Student: The target is a DUF2914 domain-containing protein from Streptosporangiales, possibly just one domain of it.

Its sequence: MLIGEGFPEVRGTSRDAELWALLFVKEAPLSRGQEVKIVWRMTGEGPLTIKATLPDGTTAKRTWGPEEHAGSTWERPGQEWGTGFVFPKRGCWKIELTRTQGKGHVWLAVA

The starting design, an 88-residue minibinder: MSELIAEIERLIEEAEALLERIKARVRPGTKASERLRSLGFDAVGYGVMFEYLRRTGRAREEQLRAIEAELRRTVEGLRALEEVVARQ

The predicted pose of the binder on its target:
């Protein structure tokens, strides 16, 4: 994956895992109402569960995935998954990721 | 224009043709439809990155080789998906 000049990359806050997100957009912030692909790298073990919420309780629709990938040129550690999301409202969204071993989240701005 | 640039252009063209053929046959809401959407984002995204780097003169060989590798995986995924859809 192209680092530093390609898709924006975000390091997650996590316990018992390292977490990274790669946003398939030219620039942040994300656009509400538009489907976006987000690729995740997360160490730990087990299947990935993802939930996206605003502080007011609104949830984002995960339109597809998590789809596990065999690999890519993105050199962050852990297994890799792709997901599609549509964020219906502007704001700072919390995306929580949970594995059997490993938990984490990122905050993503949506305009 | 290097051989690498030409190969990237070929991979983009092949991915676009595959996307159109599979889109015409895939049913919405299926695993195949989800796979197609994921691969479509990859093809478009890496294509946009390639054109940006080439147009601005900022492309390093390492970046172009990474784009070529990701597009090749994308095309291979699309070829496999086309075969799956053809069997159903």
């Amino acid at each position: 994956m192209l680092i530093g000049e390609g898709f924006p990359e975000v390091r997650g806050t996590s316990r018992d895992a390292e977490l990274w997100a790669l946003l398939f957009v030219k620039e942040a912030p994300l656009s509400r109402g538009q489907e976006v692909k987000i690729v995740w790298r997360m160490t730990g073990e087990g299947p990935l569960t993802i939930k996206a919420t605003l502080p007011d309780g609104t949830t984002a629709k995960r339109t597809w995935g998590p789809e596990e990938h065999a690999g890519s040129t993105w050199e962050r550690p852990g297994q890799e998954w792709g997901t599609g999301f549509v964020f219906p409202k502007r704001g700072c969204w919390k995306i929580e990721l949970t594995r059997t071993q490993g938990k984490g989240h990122v905050w993503l701005a949506v305009a | 224009m290097s051989e690498l640039i030409a190969e990237i252009e070929r991979l983009i063209e092949e991915a676009e043709a595959l996307l159109e053929r599979i889109k015409a046959r895939v049913r919405p809401g299926t695993k195949a439809s989800e796979r197609l959407r994921s691969l479509g984002f990859d093809a478009v995204g890496y294509g946009v990155m390639f054109e940006y780097l080439r147009r601005t003169g900022r492309a390093r060989e390492e970046q172009l080789r990474a784009i070529e590798a990701e597009l090749r995986r994308t095309v291979e995924g699309l070829r496999a998906l086309e075969e799956v859809v053809a069997r159903q």

Where does the binder sit?

Tutor: Its helix 2 lies across the target's strand residues V36, K37 and W64 and loop residues including F7, F24, E35 and E67. Helix 3 reaches the target's loop at S72 and T73. Every structure and outcome here is computed, not measured.

Student: The binder's V48, on helix 2, only grazes the target's K26. What does V48N do?

Tutor: It brings a large predicted gain and becomes the running best. N48 still just grazes K26, while the binder's Q63 loses contact with the target's L2. A polar amide may suit a lysine's neighborhood better than valine, but the contacts don't explain the gain.

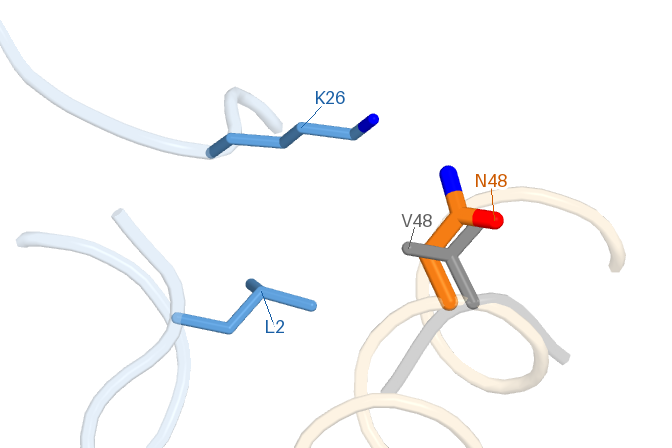
V48N near the target's L2 and K26, with the old side chain gray, the new one orange and target residues blue. Throughout, dashed lines are the polar contacts of just the one model drawn; the text follows the consensus of the predictions, so the two can differ.

Student: On helix 3, the binder's E70 rests against the target's S72 and T73, hydrogen bonding to T73, including its backbone. How does E70N fare?

Tutor: It ranks lower than the running best, so E70 stays. N70 keeps a hydrogen bond to T73 but loses the backbone bond and the packing, probably because it is shorter. The binder's R73 settles against the target's G71 and S72, apparently without compensating.

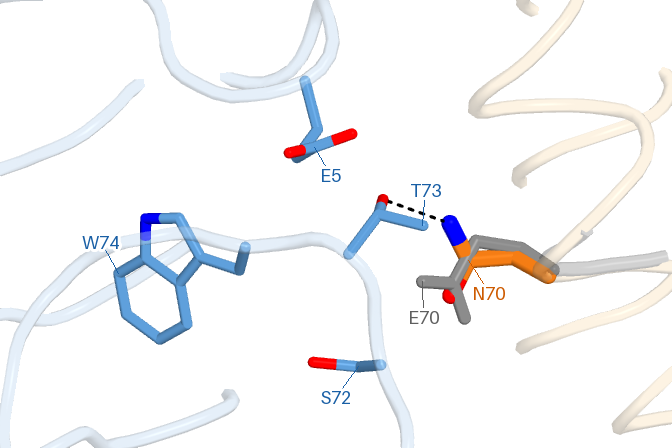
E70N with the target's E5, S72, T73 and W74.

Student: The binder's Y46, on helix 2, leans on the target's F7 and F24. What about Y46M?

Tutor: That swap is predicted to weaken binding greatly. M46 keeps F7 but loses F24, suggesting that a slim chain covers these aromatic residues less well than a broad ring.

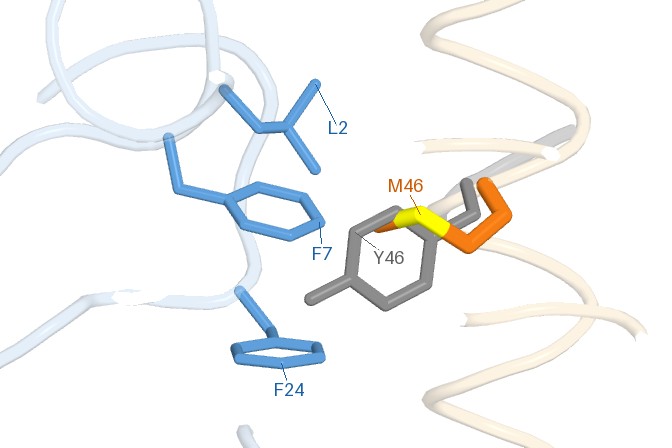
Y46M with the target's L2, F7 and F24.

Student: Along the same helix, the binder's R37 forms a salt bridge with the target's E35. And R37N?

Tutor: The mutant is far inferior by the score. The binder docks differently, with N37 against the target's P55 and G91 and hydrogen bonded to the backbone of R90 and C92. The lost salt bridge likely helped hold the original arrangement.

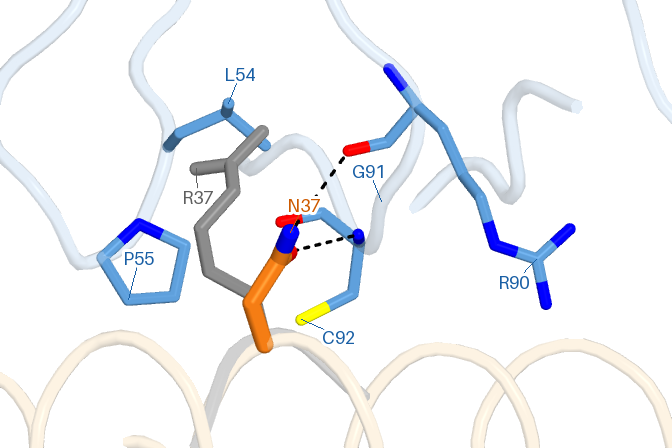
R37N, with the old binder laid onto the new pose, beside the target's P55, R90, G91 and C92.

Student: The binder's F41, mid-helix 2, lies against the target's E35, V36 and K37. What happens with F41Y?

Tutor: A large predicted loss follows, and the binder can't be placed reliably. Tyrosine adds only a hydroxyl, so this spot may have little tolerance for a polar tip.

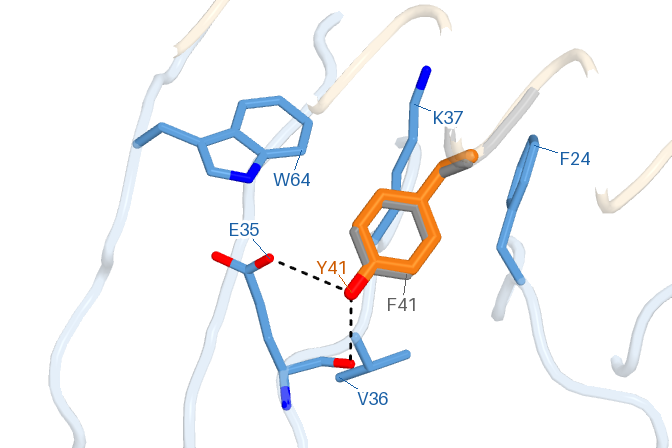
F41Y with the target's F24, E35, V36, K37 and W64.

Student: Further along, the binder's M49 touches the target's G6 and F7. How does M49I compare?

Tutor: It ranks higher, and joins V48N in the running best. I49 touches the same residues, so no new partner accounts for it. Perhaps the branched, less flexible chain gives up less freedom when it settles against the loop.

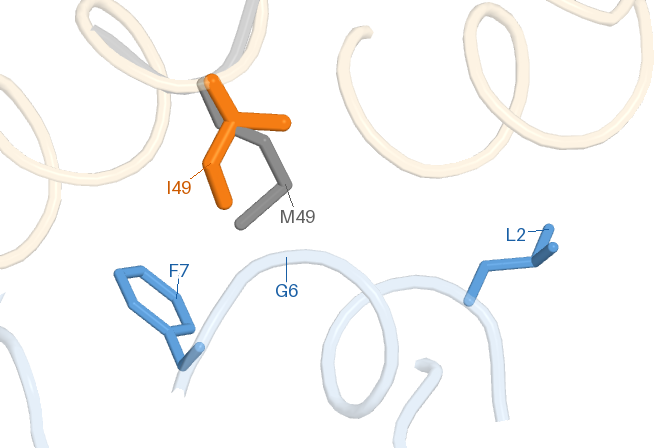
M49I with the target's L2, G6 and F7.

Student: The binder's S38, on helix 2, sits against the target's W64 and hydrogen bonds to K37 and E67, with a backbone bond to K37 too. What does S38N give?

Tutor: The predicted effect is strongly negative. N38 still bonds to K37 and E67 and touches W64, but the backbone bond goes, and the binder's R37 loses contact with W64. The larger side chain may nudge the helix away.

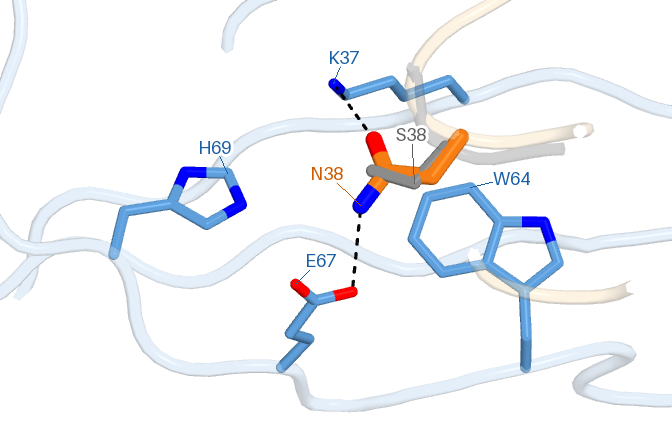
S38N with the target's K37, W64, E67 and H69.

Student: The binder's R73, on helix 3, just brushes the target's G71, S72 and T73. What about R73Q?

Tutor: It ranks much lower. The binder adopts another pose, and Q73 has no lasting contact with the target. Arginine's reach or charge may matter, though such light contacts don't explain the size of the loss.

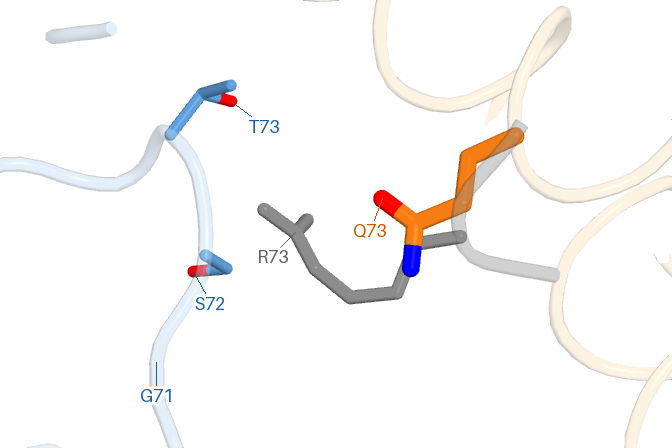
R73Q with the target's G71, S72 and T73.

Student: Back on helix 2, the binder's D42 makes a salt bridge with the target's K37. And D42K?

Tutor: Binding is predicted to weaken sharply, and no dependable placement emerges. Putting a positive charge opposite K37 presumably turns attraction into repulsion.

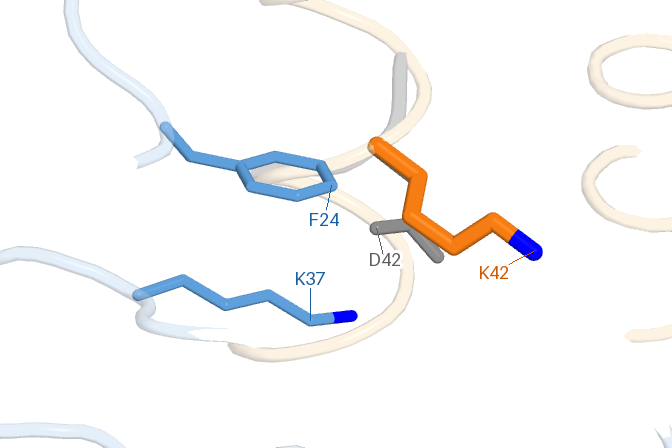
D42K laid onto the earlier design's pose, with the target's F24 and K37.

Student: The binder's A69, on helix 3, makes faint contact with the target's T73. How does A69R do?

Tutor: It ranks about level, so the running best keeps alanine. R69 lies more fully against T73, but that contact may only offset the cost of restraining a long chain.

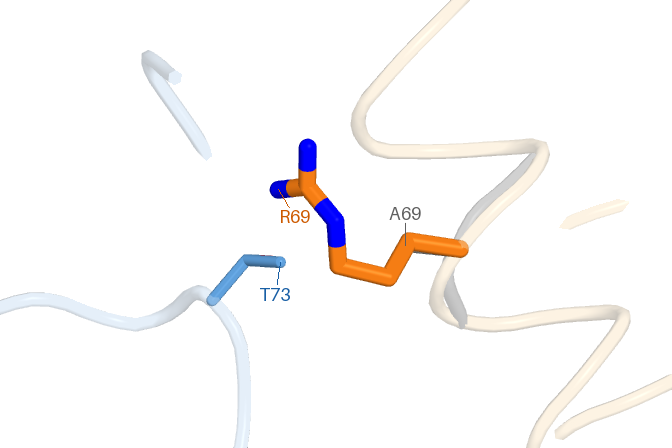
A69R with the target's T73.

Student: The binder's E34, on helix 2, rests on the target's W64. What comes of E34M?

Tutor: The predicted effect is essentially neutral, and the swap isn't kept. M34 rests on W64 too, suggesting that this contact depends on the chain's nonpolar stretch rather than its charge.

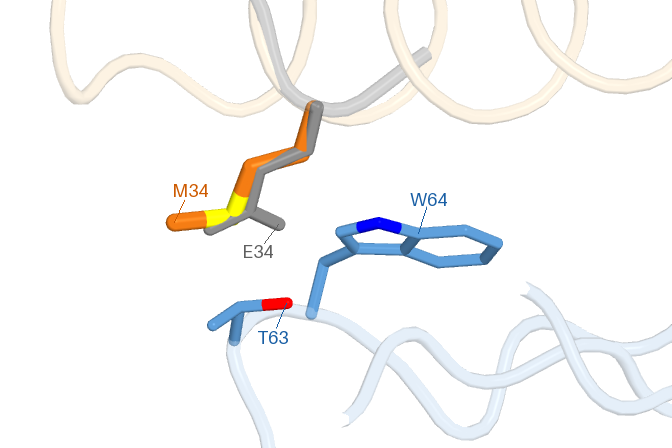
E34M with the target's T63 and W64.

Student: Return to the binder's F41, against the target's E35, V36 and K37. What about F41E?

Tutor: This mutant ranks far lower, with its docking left uncertain. Glutamate removes the ring and brings negative charge near E35. Together with F41Y, it suggests the position needs a wholly nonpolar side chain.

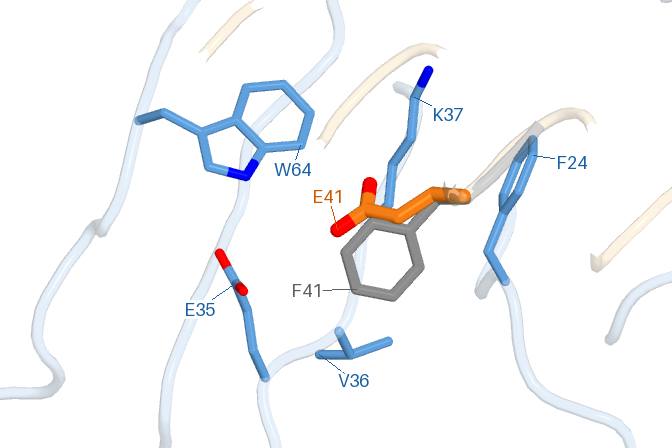
F41E laid onto the earlier design's pose, with the target's F24, E35, V36, K37 and W64.

Student: The binder's E70 holds the target's S72 and T73 through packing and bonds to T73. How does E70Q fare?

Tutor: It causes a large predicted loss, with no trustworthy pose. Glutamine matches glutamate's length, so reach alone can't explain this position. Both amides lack the charged carboxylate, likely the better hydrogen bond acceptor for T73, though why glutamine fares worse than asparagine is unclear.

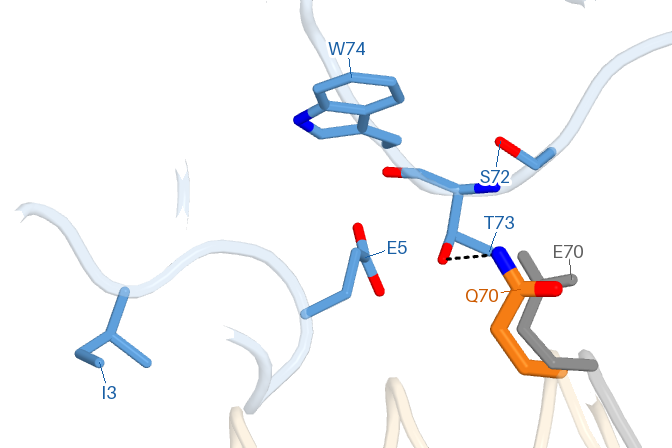
E70Q with the target's E5, S72, T73 and W74.

Student: The binder's S38 sits among the target's K37, W64 and E67. What does S38Y do?

Tutor: By the score it is far inferior, and the binder finds no convincing position. Both replacements are bigger than serine, which points to limited room here.

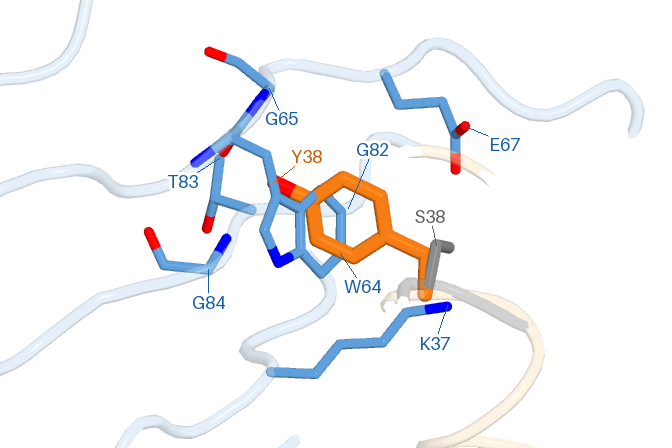
S38Y laid onto the earlier design's pose, with the target's K37, W64, G65 and E67.

Student: The binder's R35, on helix 2, has a salt bridge to the target's E67. And R35Q?

Tutor: The predicted effect is heavily negative, and the complex can't be modelled with confidence. Glutamine is shorter and neutral, so it probably can't replace that charge pairing.

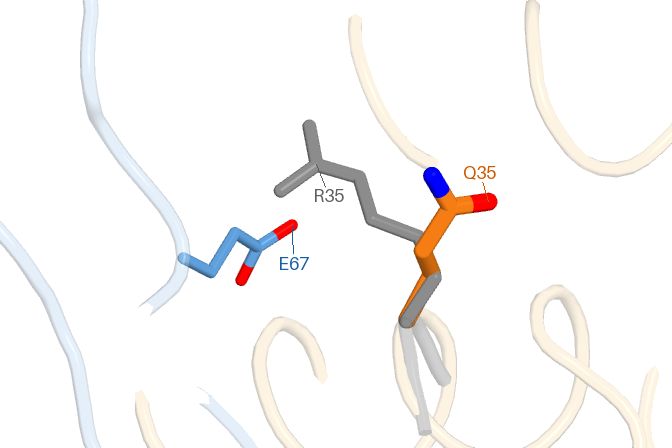
R35Q with the target's E67.

Student: The binder's Q63, on helix 3, has no consistent target contact in the running best. What about Q63K?

Tutor: It is predicted to strengthen binding and is carried forward. K63 lightly touches the target's E5, while the binder's R37 loses contact with W64. Attraction between opposite charges is a plausible reason, although K63 forms no salt bridge.

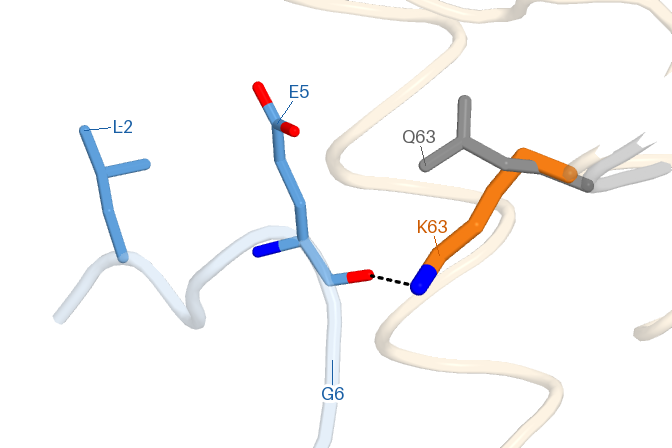
Q63K with the target's L2, E5 and G6.

Student: Which design is best overall?

Tutor: The one with V48N+M49I+Q63K, which ranks far higher than the start and has a confidently predicted interface.

Its sequence: MSELIAEIERLIEEAEALLERIKARVRPGTKASERLRSLGFDAVGYGNIFEYLRRTGRAREEKLRAIEAELRRTVEGLRALEEVVARQ

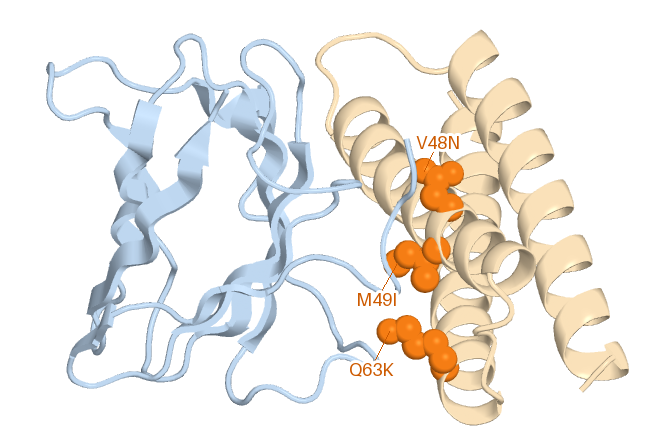
The whole final complex, with the target pale blue, the binder pale orange and side chains that differ from the start as orange spheres.

Student: So what does this target want from a binder?

Tutor: The predictions favor a helix 2 with matched charges: the binder's R35, R37 and D42 facing the target's E67, E35 and K37, respectively. Among them, they favor a small hydrogen bonding serine at binder position 38 and phenylalanine at 41. Toward the target's F7, they prefer an aromatic ring at 46 and isoleucine at 49, with asparagine beside it at 48.

On helix 3, they favor the binder's E70 and R73 at the target's T73 loop, and lysine at 63 near the target's E5. In the final model, the binder's Y52, L53 and R58 also meet E5, R58 through a salt bridge, but none is tested by a swap. Binder positions 34 and 69 each tolerate the replacement tried.

The predictions argue against neutralizing or reversing the paired charges, enlarging 38, adding polarity at 41, removing the ring at 46, or putting an amide at 70 or 73.